The surface that the binder covered on its target, a bacterial peptide-methionine (R)-S-oxide reductase, consisted mostly of loops, with a few residues from strands and one from a helix. It mixed charged side chains, aromatic rings and exposed backbone around glycines and serines.

Target sequence: MAGTDKPSIDKSTTEWKQELSPTQYRVLREHGTERPGSSPLNDEKRDGQFLCAGCGQPLYSSETKYESGSGWPSFWAPLPDAVATSTDYKLAYPRVEVHCARCEGHLGHVFEDGPQPTGLRFCMNGAAMTFVPEEEESESKTT

The starting design, a helical minibinder of 80 residues: QPYYDYKKMEVEDVITLAMDGNIKLLRRYLRYAGGNPEEVAERLLRAVRRKIRRSDGDDRWMLENVEKMARRVLKELLAQ

Co-folded model of the target and the binder:
């Protein structure tokens, strides 16, 4: 009987290009950065979760989203085990790159200029994520 | 958070750090780098515009965002 390990996401370049929009592919697979202010997720205020656009893994709760003024969707903490980091040495100072822990798609960077409780700003490309709103129970108040 | 001596920072270094979206840095720089936030912002914006003219691709978008953030911060500081 074959093993029961959950497979990692293992897709070819061709498969990724077929499944992702050009903008999603450029960000998730080519480490691109979307234009500041371009994502509708900057203005997303509803309760819900932000999922990896590549593999659907939940990455952030709306509870940690905040207005940073940066032009990109910003969060002060990820969901547990949702993301991993690497050190980016390409600039005059090191940056901490953030990627999806499941499919390794590039998401953005994390900085130390964020709000309490963490002091962190997870600065995410909106094109790397999709938003799933929670069900709104308050609108069903019928007596 | 790193300590900066804002009066001694080079404008180009401020711009480089702000390209990562650090609006808190810009606010502190405009407030503390000189005696007049408007004059500090003028020098910063002239430098940003020079860099924009020599830039392309993602750097251009990030520099244009630095310009946008700096104008917003100046407006906020003058309204106080």
């Amino acid at each position: 009987m074959a093993g029961t390990d959950k497979p990692s996401i293992d897709k070819s370049t061709t498969e990724w290009k077929q499944e992702l929009s050009p903008t999603q592919y450029r960000v998730l697979r080519e480490h691109g950065t979307e234009r500041p202010g371009s994502s509708p997720l900057n203005d997303e205020k509803r309760d819900g979760q932000f999922l990896c656009a590549g593999c659907g893994q939940p990455l952030y709760s709306s509870e940690t989203k905040y207005e940073s003024g940066s032009g990109w969707p910003s969060f002060w903490a990820p969901l547990p085990d949702a993301v991993a980091t690497s050190t980016d040495y390409k600039l005059a100072y090191p940056r901490v790159e953030v990627h999806c822990a499941r499919c390794e798609g590039h998401l953005g960077h994390v900085f130390e200029d964020g709000p309490q409780p963490t002091g962190l700003r997870f600065c995410m490309n909106g094109a790397a994520m999709t938003f799933v709103p929670e069900e709104e129970e308050s609108e069903s108040k019928t007596t | 958070q790193p300590y900066y001596d804002y009066k001694k920072m080079e404008v180009e270094d401020v711009i480089t750090l702000a390209m990562d979206g650090n609006i808190k840095l810009l606010r502190r720089y405009l407030r503390y780098a000189g005696g007049n936030p408007e004059e500090v912002a003028e020098r910063l914006l002239r430098a940003v515009r020079r860099k924009i003219r020599r830039s392309d691709g993602d750097d251009r978008w990030m520099l244009e965002n630095v310009e946008k953030m700096a104008r917003r911060v100046l407006k906020e500081l003058l309204a106080q």

In a loop between the binder's first two helices, D20 formed a salt bridge with target R95. Binder N22 and K24 both hydrogen-bonded to target D113, while binder L17 lay against target Y93. The binder's fourth helix supplied the other main contacts, running past target R26, E34, R35 and P36 to target G69, S70 and W72.

All structures and binding outcomes here were computed, with no affinity measurements behind them. In each trial, a script edited the best binder so far, called the template, and the variant was compared with it.

## Trial 1: D20N + R72P

With D20N + R72P, the modelled interface deteriorated sharply, and the variant had no reliable placement on the target. D20N removed the negative charge that had paired with target R95. R72P took away a hydrogen bond to the backbone of target G69 and put proline, which cannot donate a backbone hydrogen bond, into the fourth helix. Either edit could have done the damage.

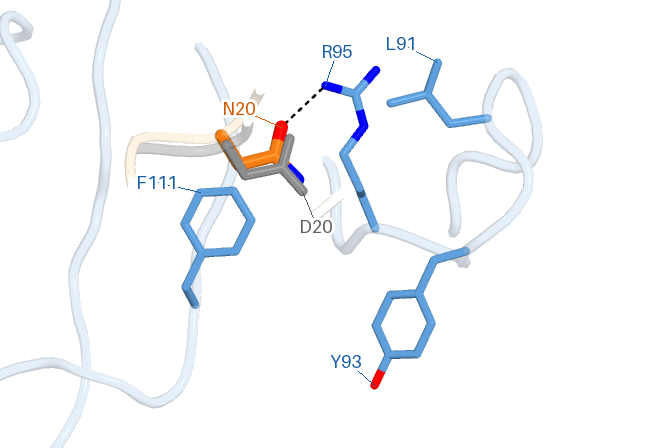
D20N near target L91, Y93, R95 and F111, with the old side chain in gray, the new one in orange and target residues in blue. Each close-up shows one of several predicted models, with close polar atoms joined by dashes; some don't hold up in repeat predictions, and the text doesn't count them.

## Trial 2: I23W + E64G

The pair I23W + E64G was predicted to be very harmful, leaving the binder's position uncertain. In the second helix, binder I23 had only grazed target S68 and G69, and there may have been too little room for tryptophan. E64G removed a salt bridge with target R35 and introduced glycine, whose flexibility tends to weaken helices. The two effects could not be separated.

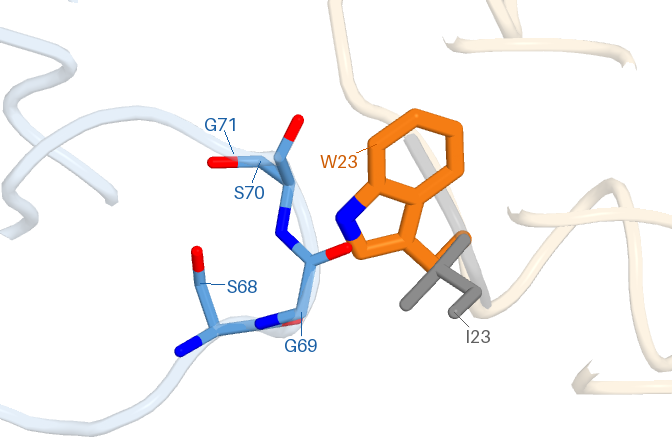
I23W beside target S68, G69, S70 and G71, with the variant laid onto the template's pose.

## Trial 3: W61D + M69Q

After W61D + M69Q, predicted binding was greatly reduced, and no convincing complex emerged. The broad ring of binder W61 had rested on target E34 and R35, whereas binder M69 had just brushed target G69 and S70. Aspartate offers far less packing surface and might have been repelled by target E34, although the glutamine may also have contributed.

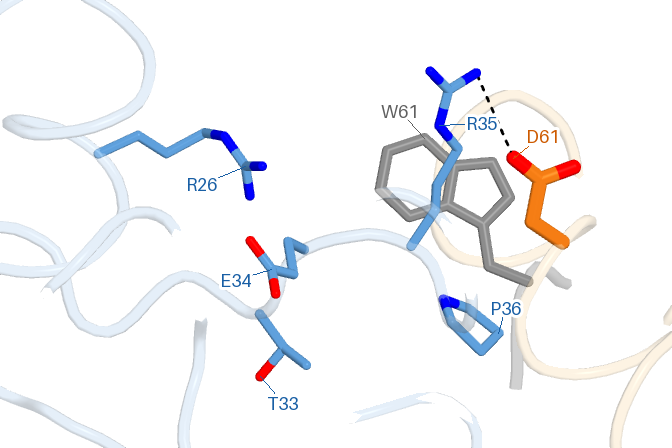
W61D with target R26, T33, E34, R35 and P36.

## Trial 4: N65H + R72K

The N65H + R72K variant was predicted to bind much more weakly and could not be placed with confidence. Binder N65 had lain against target P36 and hydrogen-bonded to the backbone of target S70, while binder R72 had bonded to that of target G69. Such bonds depend on reach and angle, so a bulkier histidine or a shorter lysine may have missed them despite remaining polar.

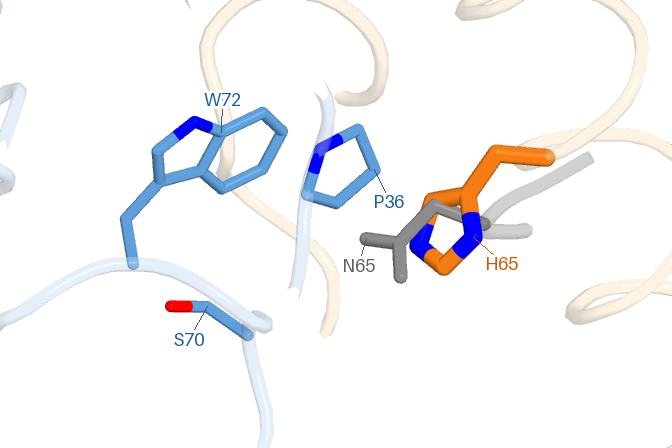
N65H with target P36, S70 and W72.

## Trial 5: G21K + D58N + W61Y

Combining G21K + D58N + W61Y made the modelled interface deteriorate badly, with no dependable binding position. G21K added a long side chain where the binder's loop skimmed target S70, W72 and R121. D58N removed the charge that had paired with target R26, and W61Y shrank the ring covering target E34 and R35. Crowding, lost attraction and poorer packing were all possible causes.

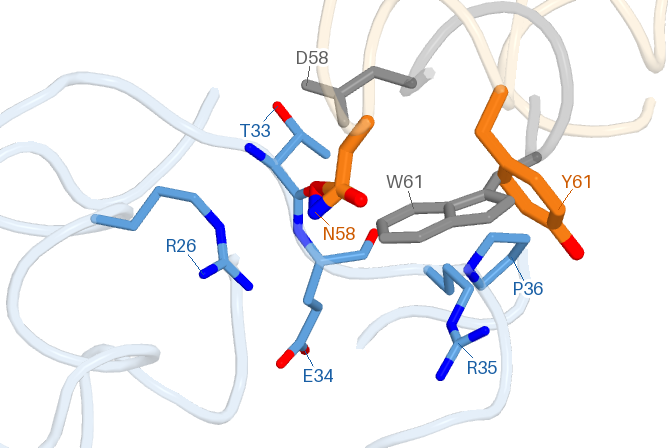
D58N + W61Y with target R26, T33, E34, R35 and P36.

## Trial 6: D20N

On its own, D20N was predicted to be very harmful. The asparagine still lay against target F111 and kept its backbone hydrogen bond to target R121. However, the salt bridge with target R95 became an ordinary hydrogen bond, and the bond to target Y93 disappeared. Farther away, binder W61 lost its packing on target E34, and binder R72 its bond to target G69.

Because asparagine and aspartate have nearly the same shape, this result pointed to the charge. It also suggested that D20N could have accounted for the first trial without the proline.

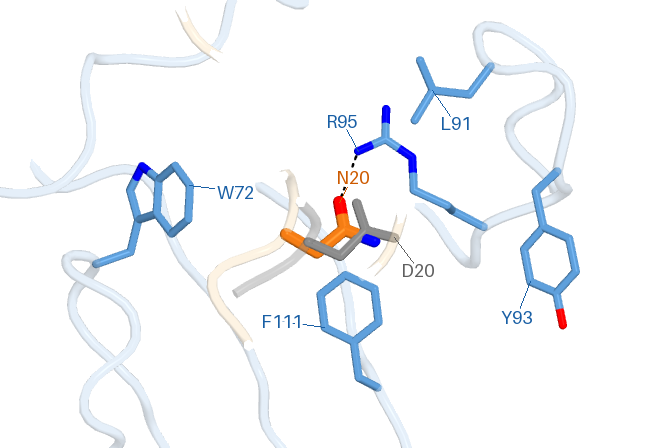
D20N among target W72, L91, Y93, R95 and F111.

## Trial 7: D20N + K24Y + N65P

Predicted binding was sharply reduced by D20N + K24Y + N65P. The binder shifted, bringing its N20 against target L91, with a backbone hydrogen bond to target R95. Binder Y24 bonded to the backbone of target S68 instead of D113 and G114, and binder P65 made no lasting contact.

The binder's N-terminus gained some packing, but its N22 parted from target D113 and its D58 from target R26. The new contacts probably reflected a displaced binder, with the proline perhaps distorting the fourth helix.

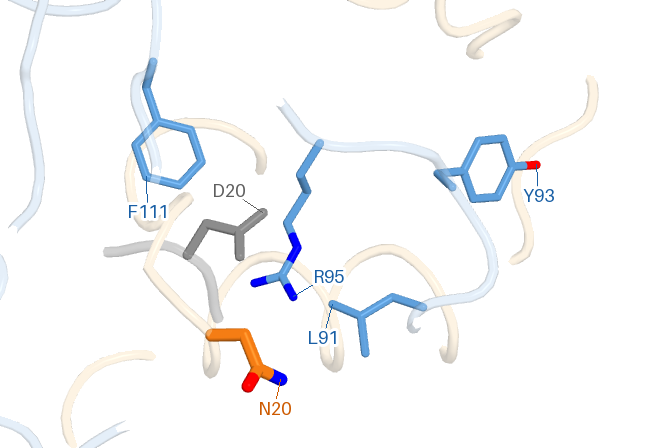
D20N with target L91, Y93, R95 and F111.

## Trial 8: I23V + V48A

With I23V + V48A, the modelled interface improved, and this variant became the template. Binder V23 settled against target G69, which isoleucine had only grazed, although binder W61 lost its packing on target E34. A smaller side chain may have fitted this loop better. Position 48, in the binder's third helix, had no steady target contact before or after, but an effect through the fold remained possible.

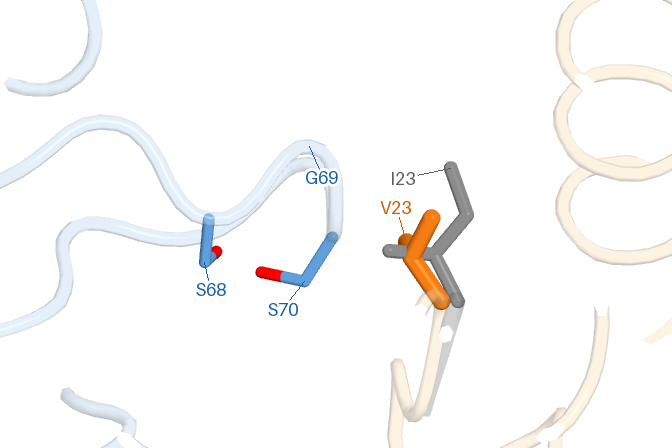
I23V beside target S68, G69 and S70.

## Trial 9: T16D + M19L + D58E

The T16D + M19L + D58E variant was predicted to bind far more weakly. In the binder's first helix, position 16 lost its faint contact with target Y93, and L19 brushed target W72 much as methionine had. Binder E58 preserved the salt bridge with target R26. These small differences did not explain so large a loss.

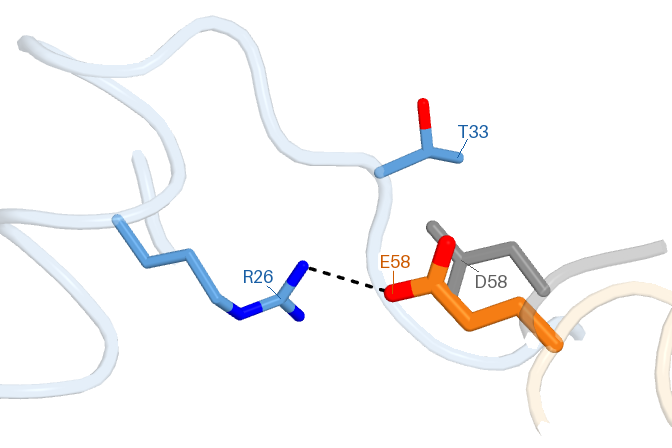
D58E with target R26 and T33.

## Trial 10: M19L

M19L alone greatly reduced predicted binding, and the complex could no longer be modelled with confidence. Binder M19 had made only glancing contact with target W72, so the contacts offered little explanation. Branched leucine may have fitted less well than flexible methionine in this part of the first helix. This edit could therefore have been enough to cause the previous trial's loss.

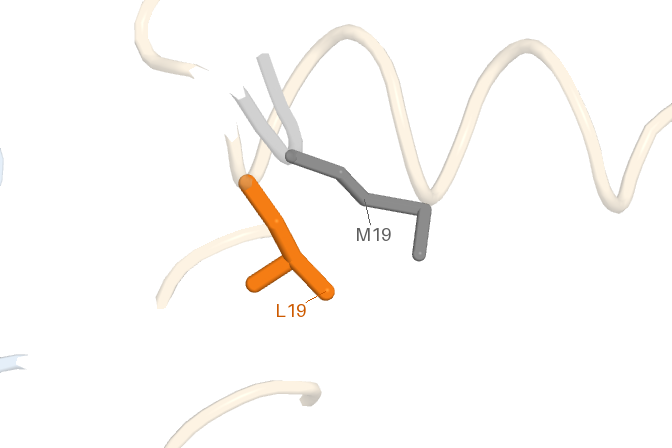
M19L, with no target residue close enough to be drawn.

## Trial 11: T16D + D58E + M69I

Together, T16D + D58E + M69I were predicted to be helpful, and all three entered the template. Binder E58 kept the salt bridge with target R26, added one with target K90, lay against target G32 and T33, and hydrogen-bonded to the latter's backbone. Binder D16 now packed against target Y93, binder I69 met target S70 as methionine had in the template, and binder W61 regained target E34.

Glutamate's extra methylene plausibly gave it the reach for these contacts. Still, no edit was isolated, and E58 had not made the additional contacts in trial 9.

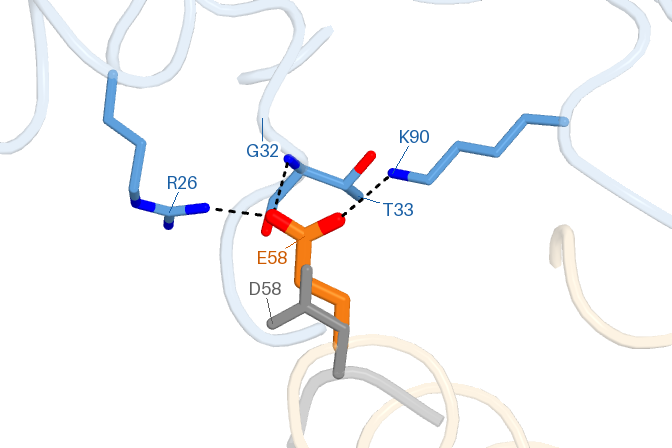
D58E with target R26, G32, T33 and K90.

## Trial 12: R54E

R54E caused the modelled interface to deteriorate markedly. Neither residue at this third-helix position had a steady target contact. Elsewhere, binder M62 came away from target W72, and binder Q1 changed how it bonded to the backbone of target E112. The contacts left the result largely unexplained, though reversing a charge may have disturbed the binder's own electrostatics.

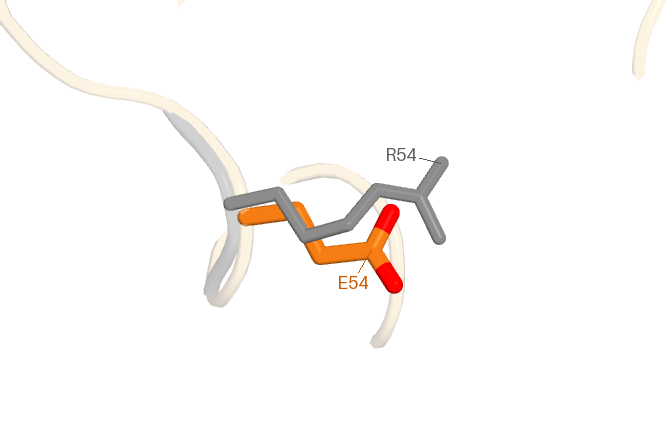
R54E, with no target residue near enough to be shown.

## Trial 13: M19L

When M19L was made in the updated template, predicted binding was reduced, though less severely than in trial 10. The leucine packed against target L91, while binder E58 lost its packing on target G32. Gaining a hydrophobic contact was thus no guarantee of a better model, perhaps because accommodating leucine disturbed the fit elsewhere.

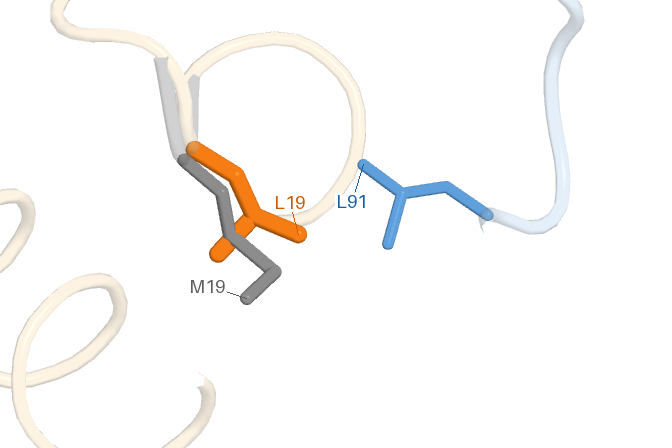
M19L beside target L91.

## Trial 14: L17M + E58Y

The edits L17M + E58Y were predicted to be highly harmful and gave no trustworthy complex. Binder L17 had rested on target Y93, a fit that methionine might have altered. At binder position 58, a bulky, neutral tyrosine could not replace the salt bridges with target R26 and K90. That seemed the likelier cause, but it was not tested separately.

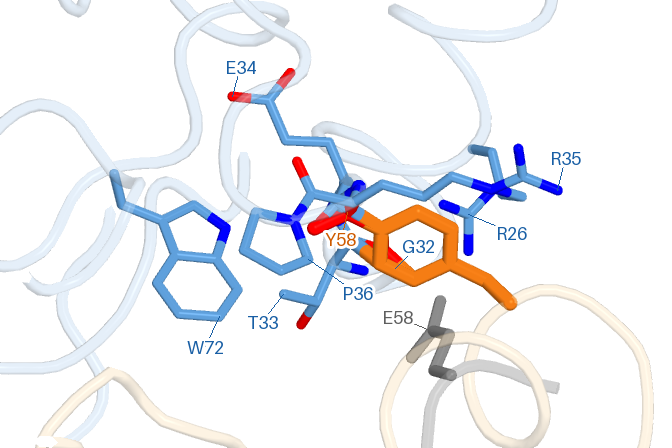
E58Y with target R26, G32 through P36, and W72.

## Trial 15: K24R + W61V

With K24R + W61V, the binder was predicted to bind much more weakly. Its K24 had hydrogen-bonded to the backbone of target D113 and G114, but arginine made no lasting contact despite carrying the same charge. Binder V61 packed against target R35 and P36, giving up target E34. Lysine's compact charged tip, tryptophan's breadth or both may have been needed.

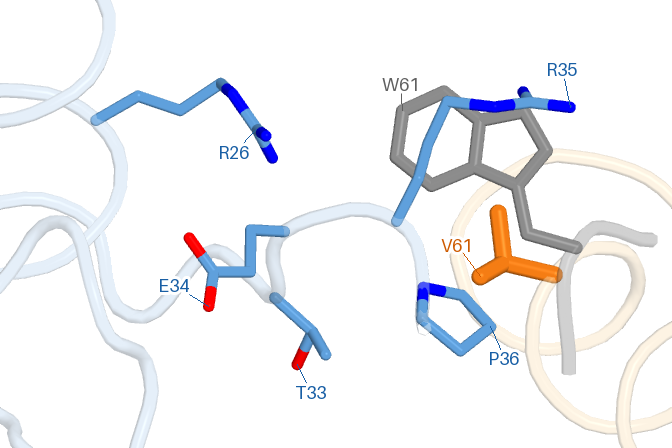
W61V with target R26, T33, E34, R35 and P36.

## Trial 16: V11P + M19L + L44F

Following V11P + M19L + L44F, the modelled interface deteriorated severely. Binder L19 again met target L91, and binder Q1 lost its backbone hydrogen bond with target E112. Binder positions 11 and 44 had no steady target contacts. Since M19L alone had cost less in this template, proline in the first helix or a larger side chain in the third probably added strain to the fold.

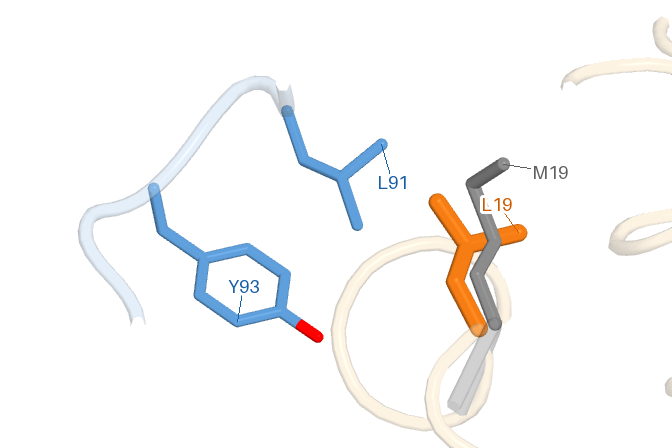
M19L with target L91 and Y93.

## Trial 17: Q1K + W61Q

Q1K + W61Q left predicted binding much reduced. Binder Q1 had bonded backbone to backbone with target E112 and touched target D113, whereas lysine held neither contact. Binder Q61 kept target R35 but lost target E34, and binder R72 no longer packed against target G69. The result fitted a preference for tryptophan at binder position 61, although the N-terminal edit could have shared the blame.

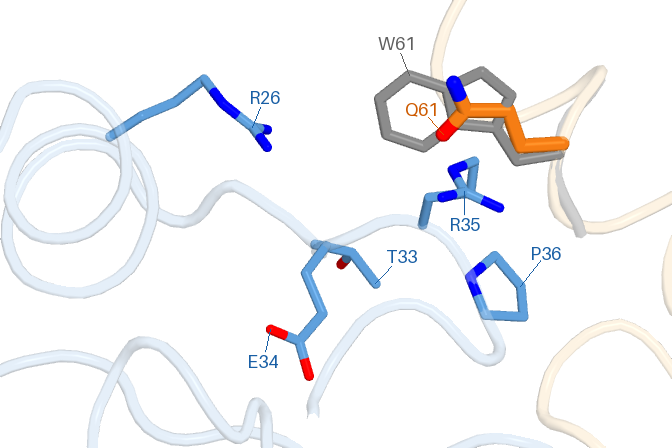
W61Q with target R26, T33, E34, R35 and P36.

## Trial 18: G21E + N22R + R72N

The combination G21E + N22R + R72N was predicted to be very harmful, and the binding position became uncertain. G21E added bulk and charge near target S70, W72 and R121. N22R replaced a short hydrogen-bonding partner of target D113 with one that was complementary in charge but possibly too long. R72N may have fallen short of the backbone of target G69. Their separate contributions remained unknown.

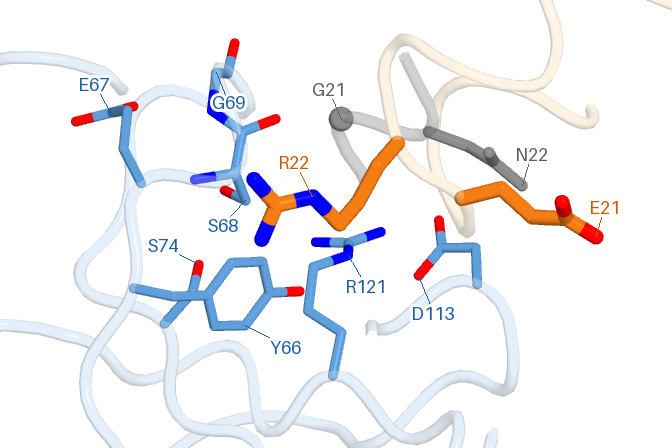
G21E + N22R near target S68, G69, D113 and R121, with the variant laid onto the template's pose.

## Trial 19: D59I

The D59I variant was predicted to bind more tightly and became the template. In the binder's fourth helix, isoleucine only grazed target L91, as aspartate had, and binder M62 lost its packing on target W72. The contacts therefore did not explain the gain. A nonpolar side chain may have suited the nearby leucine better, or steadied the helix.

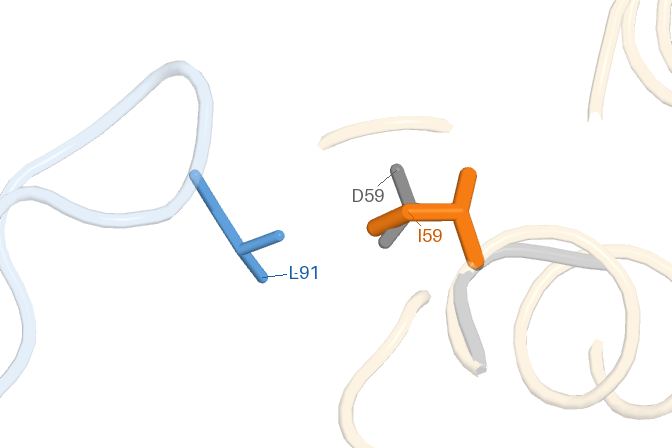
D59I beside target L91.

## The final design and the target's preferences

The best design overall carried T16D + I23V + V48A + D58E + D59I + M69I. Its interface was modelled with confidence, and its predicted binding was greatly improved over the start.

Final sequence: QPYYDYKKMEVEDVIDLAMDGNVKLLRRYLRYAGGNPEEVAERLLRAARRKIRRSDGEIRWMLENVEKIARRVLKELLAQ

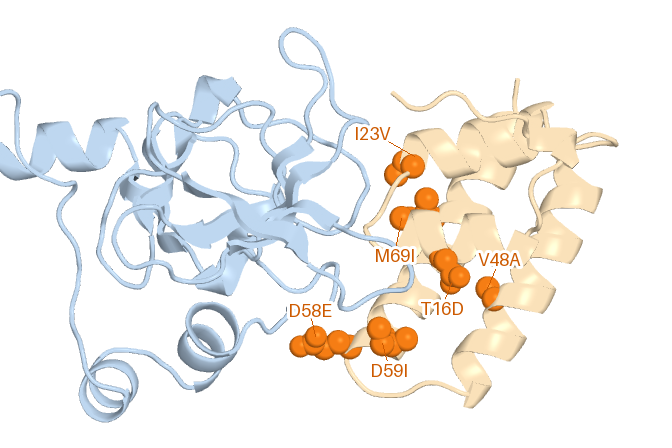
The final complex, with the target in pale blue, the binder in pale orange and side chains that differ from the start as orange spheres.

The predictions favored acidic binder residues facing two basic sites on the target. The clearest case was binder D20, paired with target R95, where even asparagine was costly. Binder E58 reached both target R26 and K90, although its benefit was seen only alongside other edits.

Along the target's loops, the favored designs kept polar side chains of suitable length: binder N22 and K24 at target D113 and G114, and binder N65 and R72 at the backbone of target S70 and G69. Packing came from the broad ring of binder W61 on target E34 and R35, binder L17 on target Y93, and binder V23 and I69 on target G69 and S70. These preferences rested on combined edits, whereas methionine over leucine at binder position 19, and isoleucine over aspartate at 59, were tested directly.

The predictions argued against neutralizing binder D20 or reversing the charge of binder R54. More tentatively, they disfavored losing the acid at binder position 58, adding bulk at 21 or 23, shrinking W61, and putting proline or glycine into the binder's helices.